Engineer: What is the target?

Analyst: Thymidine kinase from Kaumoebavirus, or possibly one domain of it. The site is a surface of helix, strand and loop residues, many of them hydrophobic.

Engineer: The target sequence is: MAGKIISIVGPMYAGKSESLIRMVNRYTIAKKKCLVIAHSSDNRYSEGHNLCTHSGISIPALKLEKLQLDASPYDVVAIDEGQFFSDLIDFVDEWARKGKIILVSALSADYKMEPFPIVARLLARSEKIVPITAICSECQKSASFTKKINGDGALIDVGGIDKYKATCRKCHASVSNVST

The starting binder is this nanobody: QVQLVESGGGVVQPGRSLRLSCAASGSDSSFIEIGWYRQAPGKQRELVASIIVPVKKTNYADSVKGRFTISRDNSKNTMYLQMNSLKPEDTAVYYCYAIEPVTPGYPGGKPDNYWGQGTQVTVSS

This is the structural model for those sequences.
């Protein structure tokens, strides 16, 4: 069977991880062996060996810092938060060439609307790109962008909700209308 | 459905060795993690050793490092715990465990952990 790369991309809070899990479950129903990988920095919602969503949906996952693994036993490899893996491109190229189906969820851009270079390279070699949107936290229309919340300069995305919002183009460009 | 069967437990004198085996049935070799826990009387269950299968990384509790070795025979779908230089404090019921990847008919929800029935290891004079 020919391998392929499918990318699910969008802003924070678009439901990328839920979409990834839904796609994995479809392959599992089709009797494919699926490995799910989360980044070891992801402590938001999970204990131990899980990828867990905001909605509490959980799936077995291996938490890694790098994608240096043997995927030979699996038909499908799903990678959450692909932008965190510096070796993402080498991994998806190798295992797609070896006939594996590689699913990747990733942020499409940073909060400045600049590409993550590794995600841009991922999209260039994906057979399918699935863009998804969130709901704008300011105007409730469709949101394609991540906006950084003005705060005390905390630099960690622990929890995520305190640091970033999903916005439409208009609301992303708006200057903070409440100064401290 | 996965079933795990331990063997190799027993009574031994301090300083001797035992080798525990755990045979898996009902699944092929696609586990993401396999390993051993133990529970001594009156104590909480503790991890002894594990293998993160896709990355081939082994982990050991500090109390057993250098004395115990975990290994796997992929062809027999069996894992082993070689326990050398046994001490009385190693006395416990030893359980093998395995974690499967996502399996058919289980969309969403918590991962399945599979446990053996346990095998007693007693180290005493």
């Amino acid at each position: 069977m020919a391998g392929k790369i499918i990318s699910i991309v969008g802003p924070m809070y678009a439901g990328k991880s839920e979409s990834l899990i839904r796609m994995v479950n479809r392959y599992t129903i089709a009797k494919k062996k699926c490995l799910v990988i989360a980044h070891s920095s992801d402590n938001r919602y999970s204990e131990g060996h899980n990828l867990c969503t905001h909605s509490g949906i959980s799936i077995p996952a291996l938490k890694l810092e790098k994608l240096q693994l043997d995927a030979s036993p699996y038909d499908v490899v799903a990678i959450d938060e692909g932008q965190f893996f510096s070796d993402l491109i080498d991994f998806v190229d190798e295992w797609a060439r070896k006939g594996k189906i590689i699913l990747v969820s990733a942020l499409s851009a940073d909060y400045k609307m600049e590409p993550f270079p590794i995600v841009a390279r991922l999209l260039a070699r994906s057979e399918k790109i699935v863009p998804i949107t969130a709901i704008c936290s300011e105007c409730q229309k469709s949101a394609s962008f991540t906006k950084k919340i003005n705060g005390d300069g905390a630099l960690i995305d622990v929890g995520g909700i305190d640091k970033y919002k999903a916005t439409c183009r208009k609301c992303h460009a708006s200057v903070s209308n409440v100064s401290t | 459905q996965v079933q795990l069967v331990e063997s190799g437990g027993g009574v031994v004198q301090p300083g001797r060795s035992l080798r525990l085996s755990c045979a898996a049935s009902g699944s092929d070799s696609s586990f993401i993690e396999i390993g051993w826990y133990r529970q001594a009387p009156g104590k909480q269950r503790e991890l002894v050793a594990s293998i993160i299968v896709p990355v081939k990384k082994t982990n050991y509790a500090d109390s057993v490092k250098g004395r115990f070795t975990i290994s796997r025979d992929n062809s027999k779908n069996t894992m082993y715990l070689q326990m050398n230089s046994l001490k009385p404090e190693d006395t416990a019921v030893y359980y093998c465990y395995a974690i499967e990847p996502v399996t058919p008919g289980y969309p969403g929800g918590k991962p399945d952990n599979y446990w053996g029935q346990g095998t007693q290891v007693t180290v005493s004079s």

How should I read the results?

Analyst: Every structure and every effect on binding here is computed, and none is measured. Numbering runs sequentially along each chain, not by an antibody scheme. Each candidate makes substitutions in the binder and is compared with the parent, the best design so far.

Engineer: Take Glu33Gln/Ile52Met. In the parent, CDR1's Glu33 hydrogen-bonds to target His49, and CDR2's Ile52 rests against target Leu62.

Analyst: Predicted binding is reduced, so the parent stays. The candidate has no reliable modelled pose from which to read contacts. Glutamine lacks the charge that may help hold the histidine, and methionine is more flexible than isoleucine, but either change could be responsible.

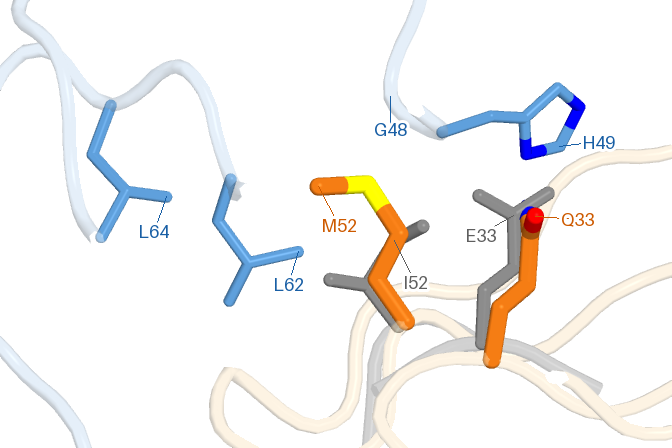
Glu33Gln/Ile52Met near target His49, Leu62 and Leu64, with old side chains in gray, new ones in orange and target residues in blue. Dashes in these pictures mark polar contacts in a single prediction; the text follows the consensus of the predictions, so the two can differ.

Engineer: What about Ile32Met/Pro107Leu? Ile32 in CDR1 only grazes target Leu35, Ala61 and Tyr74, while Pro107 in CDR3 has no stable contact.

Analyst: This is a predicted gain, and it becomes the parent. Met32 packs against target Leu35, Pro60, Ala61 and Leu62, while Leu107 still makes no lasting contact. The longer methionine plausibly fills a hydrophobic patch that isoleucine hardly reaches, though an indirect effect of Leu107 cannot be excluded.

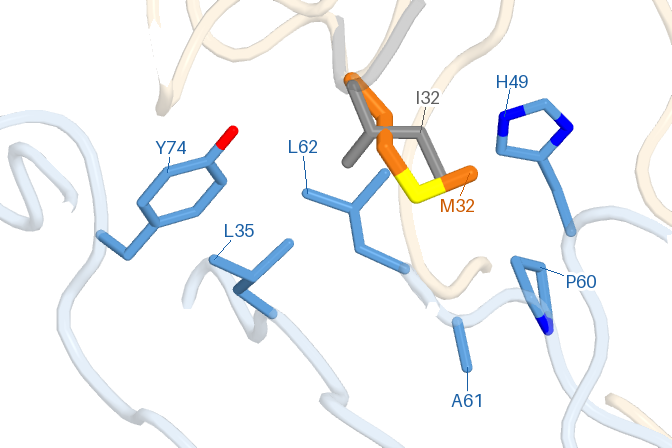
Ile32Met with target Leu35, Pro60, Ala61 and Leu62.

Engineer: Tyr106 in CDR3 lies against target Ile21 and Asn25. How does Tyr106Trp fare?

Analyst: Predicted binding is essentially unchanged, and the parent is kept. The tryptophan sits on target Ile59 and Pro60 instead, and binder Pro54 loses its contact with target Leu35. It looks like an even trade of one surface for another.

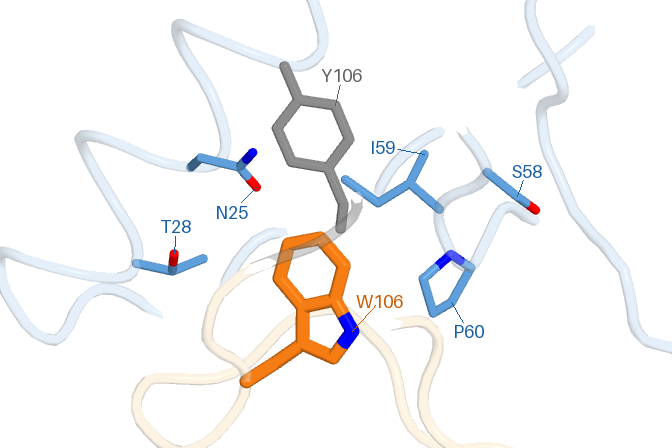
Tyr106Trp, with the old binder laid onto the new pose, near target Asn25, Ile59 and Pro60.

Engineer: And Pro104Tyr, in the same loop? The proline touches target Thr28.

Analyst: The score puts it about level with the parent, so it is not adopted. Tyr104 meets target Ile29 instead, and binder Leu107 picks up target Ile21. These shifts bring no clear net benefit.

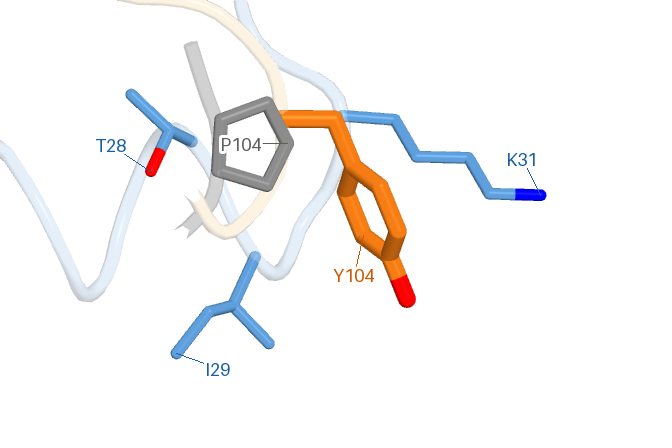
Pro104Tyr beside target Thr28, Ile29 and Lys31.

Engineer: Consider Asp28Ile/Ser30Thr/Pro104Tyr/Tyr106Trp. In CDR1, Asp28 forms a salt bridge with target Lys33, and Ser30 has a backbone hydrogen bond with target Tyr74. Pro104 and Tyr106 sit as before.

Analyst: Predicted binding is stronger, and all four substitutions carry forward. Ile28 gives up the salt bridge and finds no stable partner, while Thr30 keeps the hydrogen bond. Tyr104 covers target Thr28 and Ile29, and Trp106 covers Ser58, Ile59 and Pro60. Elsewhere, binder Pro111 gains target His49, and binder Pro101 loses its packing on target Tyr74.

Each aromatic substitution is neutral alone, so they may cooperate, or the CDR1 changes may supply the gain. Either way, the salt bridge appears dispensable here.

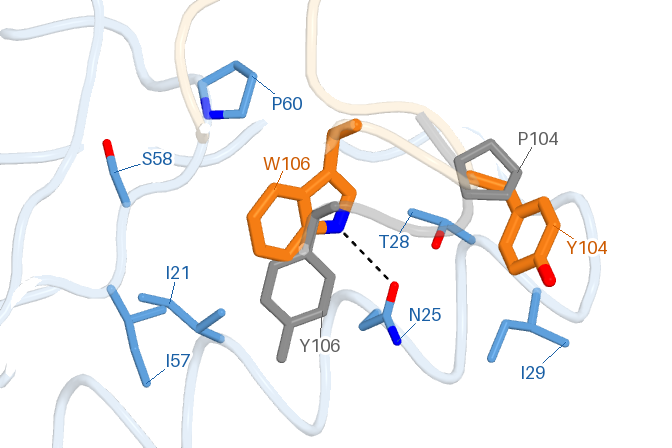
Pro104Tyr and Tyr106Trp among target Asn25, Thr28, Ile29, Ser58 and Pro60.

Engineer: Gly105 lies between those aromatics and has no persistent target contact. What does Gly105Glu do?

Analyst: It improves predicted binding and gives a new parent. The glutamate makes no stable contact either, but its neighbours shift. Tyr104 gains target Lys31, and Leu107 gains target Asn25 and Thr28. Tyr104 and binder Val102 release Thr28, and Met32 loses a contact with target His49. Replacing a flexible glycine may favor a loop shape that seats better.

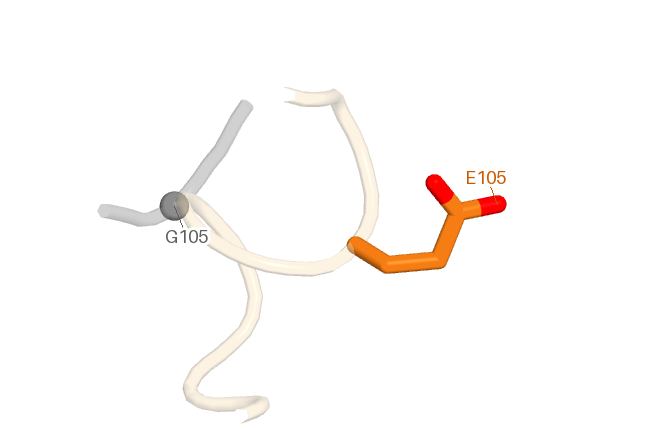
Gly105Glu, with the old binder laid onto the new pose and no target residue close enough to draw.

Engineer: How about Ser29Asp in CDR1? The serine just brushes target Pro73 and Tyr74.

Analyst: The candidate is inferior by the score and is dropped. Aspartate brushes the same residues, so the contacts do not explain the loss. A charge with no partner might be unwelcome there.

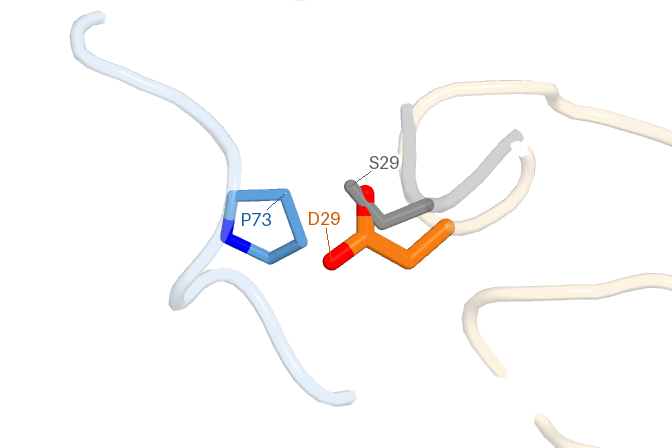
Ser29Asp next to target Pro73.

Engineer: Trp106 lies across target Ser58, Ile59 and Pro60. What happens with Trp106Gly?

Analyst: Predicted binding is weaker, and the tryptophan stays. Glycine holds no steady contact with the target. Removing the ring probably uncovers that patch and loosens the loop as well.

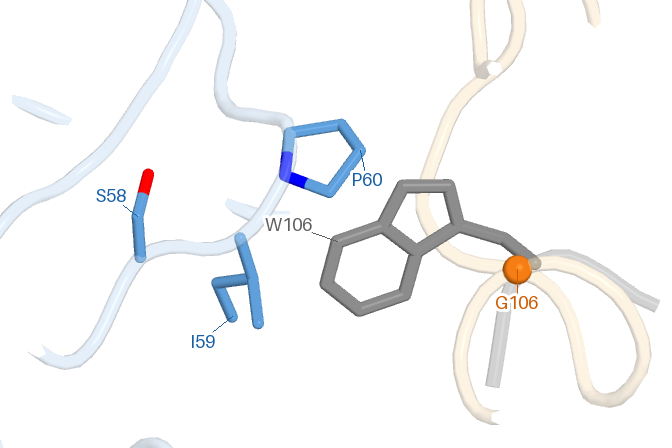
Trp106Gly opposite target Ser58, Ile59 and Pro60.

Engineer: Asp112, farther along CDR3, packs against target Pro60. What is the result of Asp112Glu?

Analyst: A predicted loss, which leaves the parent in place. Glutamate still touches Pro60, so the contacts offer no explanation. Perhaps the longer side chain puts its charge in a less suitable spot.

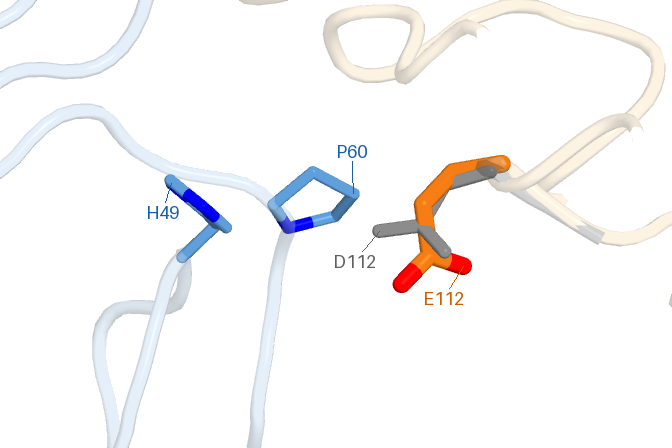
Asp112Glu near target His49 and Pro60.

Engineer: What about Pro101Asp in CDR3? The proline makes only glancing contact with target Cys34, Leu35, Pro60 and Tyr74.

Analyst: Predicted binding is greatly reduced, no dependable pose emerges, and the substitution is discarded. Aspartate would bring a charge into mostly nonpolar surroundings and remove proline's restraint on the backbone. A residue can apparently matter even when its contacts are light.

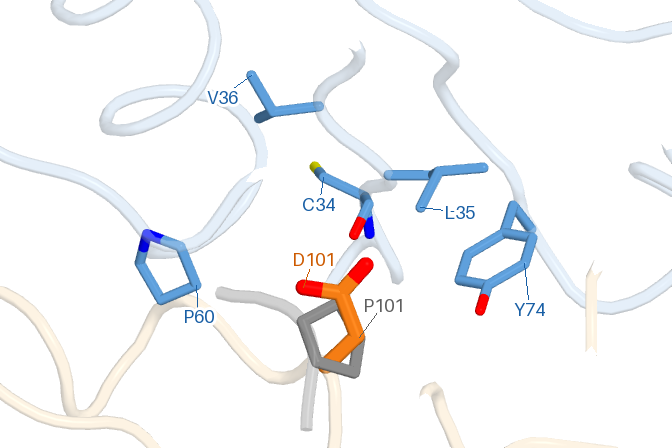
Pro101Asp among target Cys34, Leu35, Val36, Pro60 and Tyr74.

Engineer: Trp106Tyr restores the starting residue where tryptophan now covers target Ser58, Ile59 and Pro60. How does that compare?

Analyst: It is far inferior by the score, so Trp106 remains. Tyrosine keeps Ile59 and Pro60 but misses Ser58, and binder Val102 loses target Ile59. The same two residues are interchangeable in an earlier parent, which suggests that the altered loop has come to depend on the larger ring. Size alone cannot explain it, though, because glycine costs less than tyrosine.

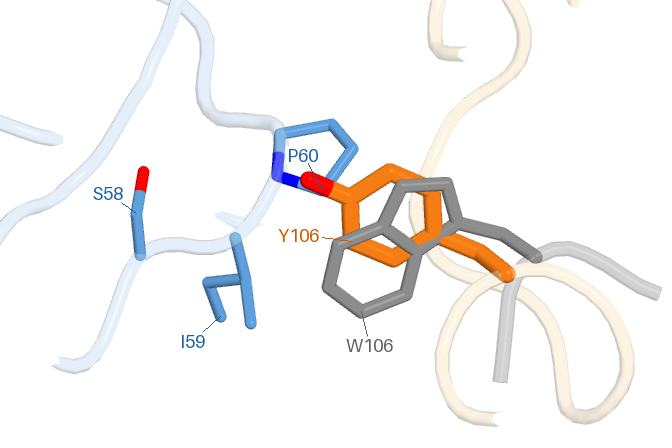
Trp106Tyr against target Ser58, Ile59 and Pro60.

Engineer: Take Thr30Asn/Glu33Asn/Pro54Phe/Leu107Tyr. Thr30 and Glu33 hydrogen-bond to target Tyr74 and His49, respectively. Pro54 in CDR2 packs against target Leu35, Leu62 and Leu69 and shares a backbone hydrogen bond with Asp70. Leu107 rests on target Asn25 and Thr28.

Analyst: The predicted loss is large, and none of these is kept. The complex cannot be modelled with confidence. Phenylalanine could crowd the leucines, or the shorter Asn33 could miss the histidine, but four simultaneous changes leave the cause open.

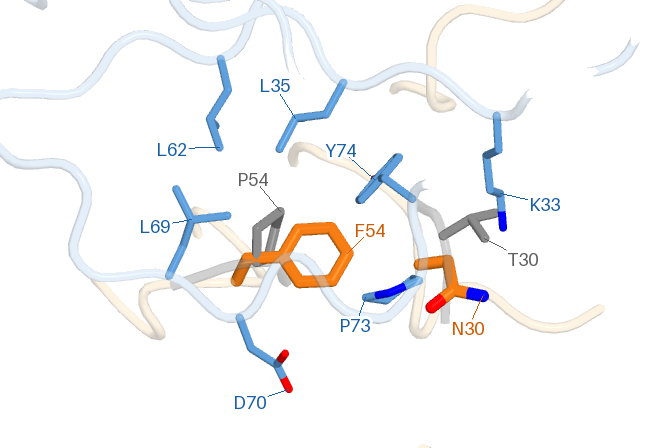
Thr30Asn and Pro54Phe near target Leu35, Leu62, Leu69, Asp70 and Tyr74.

Engineer: And Glu100Thr/Tyr104Met in CDR3? Glu100 skims target Pro60, while Tyr104 leans on target Ile29 and Lys31.

Analyst: Predicted binding stays about the same, as does the parent. Thr100 also only skims Pro60, and Met104 packs against target Thr28 and Ile29. A long nonpolar side chain seems able to replace the ring, unless the two substitutions offset each other.

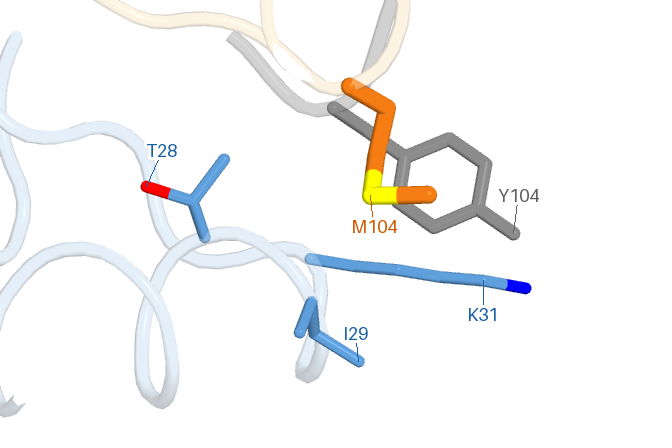
Tyr104Met beside target Thr28, Ile29 and Lys31.

Engineer: What does Pro54Ile do by itself, given the proline's contacts with the target leucines and Asp70?

Analyst: It makes predicted binding much weaker, with no trustworthy pose, so proline is retained. Being hydrophobic is evidently not enough here. Proline's compact ring probably fits among the leucines while setting the backbone for the hydrogen bond to Asp70.

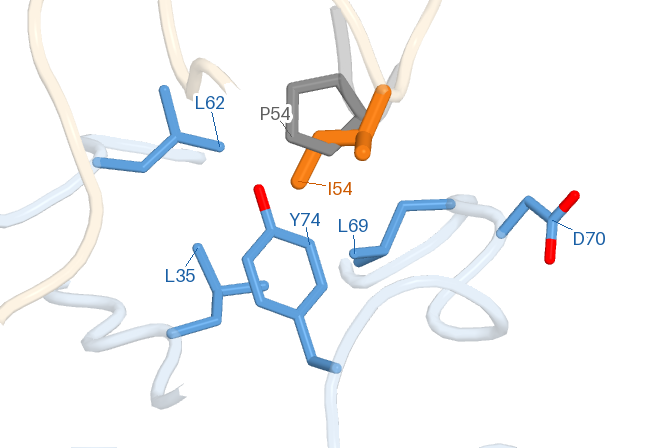
Pro54Ile with target Leu35, Leu62, Leu69 and Asp70.

Engineer: How does Tyr104Asn fare, replacing the ring on target Ile29 and Lys31?

Analyst: It brings a large predicted loss and is set aside. Asn104 touches target Thr28 and Ile29, but Trp106 and Asp112 lose target Pro60, and Leu107 loses Thr28. Binder Phe31 gains a backbone hydrogen bond with target Tyr74, and Pro54 gains packing there, without compensating. Methionine touches the same residues as asparagine, so the likely problem is a small polar group that suits Ile29 poorly and unsettles the loop.

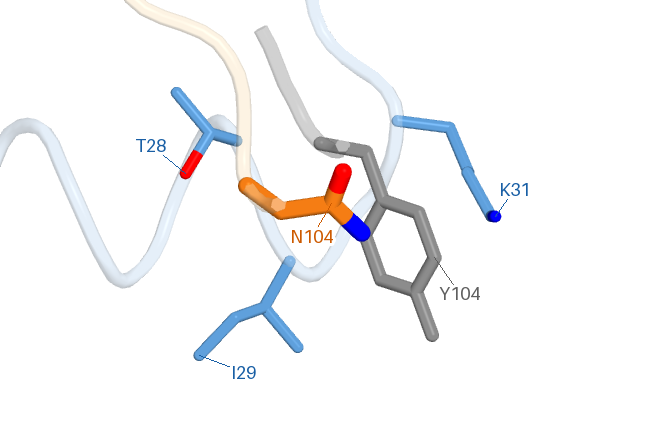
Tyr104Asn near target Thr28, Ile29 and Lys31.

Engineer: What about Asp112Asn, where the aspartate sits against target Pro60?

Analyst: Predicted binding is improved, and this becomes the parent. Asparagine keeps the Pro60 contact, with nearly the same shape but no charge. Since glutamate does worse than aspartate, a short neutral side chain probably suits this nonpolar neighbour best.

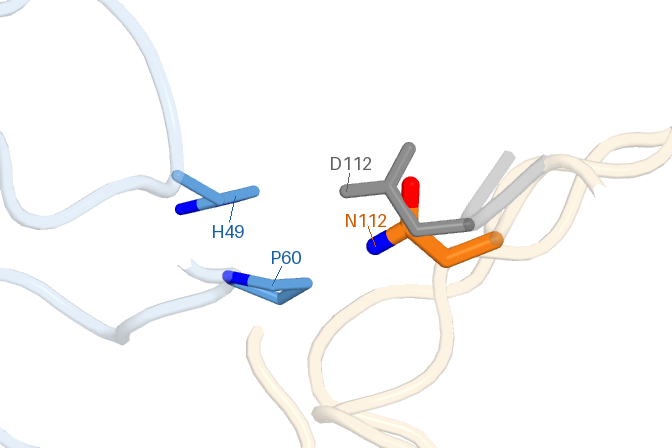
Asp112Asn beside target His49 and Pro60.

Engineer: Which design is best overall?

Analyst: That candidate, which carries Asp28Ile/Ser30Thr/Ile32Met/Pro104Tyr/Gly105Glu/Tyr106Trp/Pro107Leu/Asp112Asn. Its predicted binding is far stronger than the starting design's, and its interface is modelled with confidence.

Its sequence is: QVQLVESGGGVVQPGRSLRLSCAASGSISTFMEIGWYRQAPGKQRELVASIIVPVKKTNYADSVKGRFTISRDNSKNTMYLQMNSLKPEDTAVYYCYAIEPVTYEWLGGKPNNYWGQGTQVTVSS

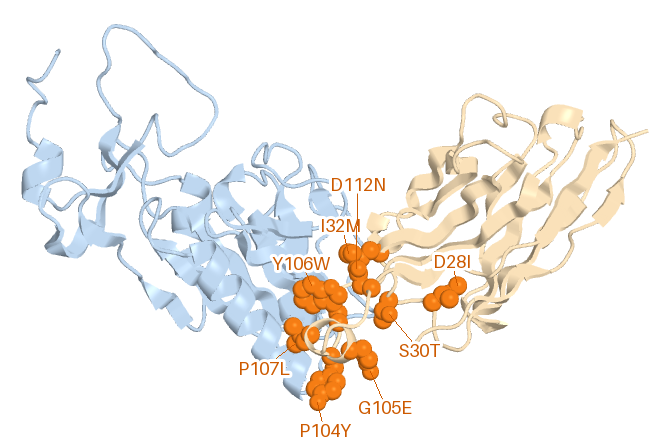
The whole final complex, with the target in pale blue, the binder in pale orange and side chains that differ from the start as orange spheres.

Engineer: So what does this target want from a binder?

Analyst: The predictions favor close nonpolar packing around target Leu35, Pro60, Leu62 and Leu69. Binder Met32, Pro54 and Pro101 supply it, with Ile52 and Val55 alongside. Hydrogen bonds link Thr30, Glu33 and Pro54 to target Tyr74, His49 and Asp70, respectively, although Glu33 is never changed alone.

In CDR3, they favor tryptophan at 106 over target Ile59 and Pro60, and tyrosine or perhaps methionine at 104 against target Ile29. Leu107 covers target Asn25 and Thr28. Glutamate beats glycine at 105, apparently through loop shape, and neutral asparagine does best at 112.

They argue against replacing the prolines at 54 and 101, putting acidic residues at 29 or 112, placing a small polar residue at 104, or shrinking Trp106 once the surrounding loop has changed.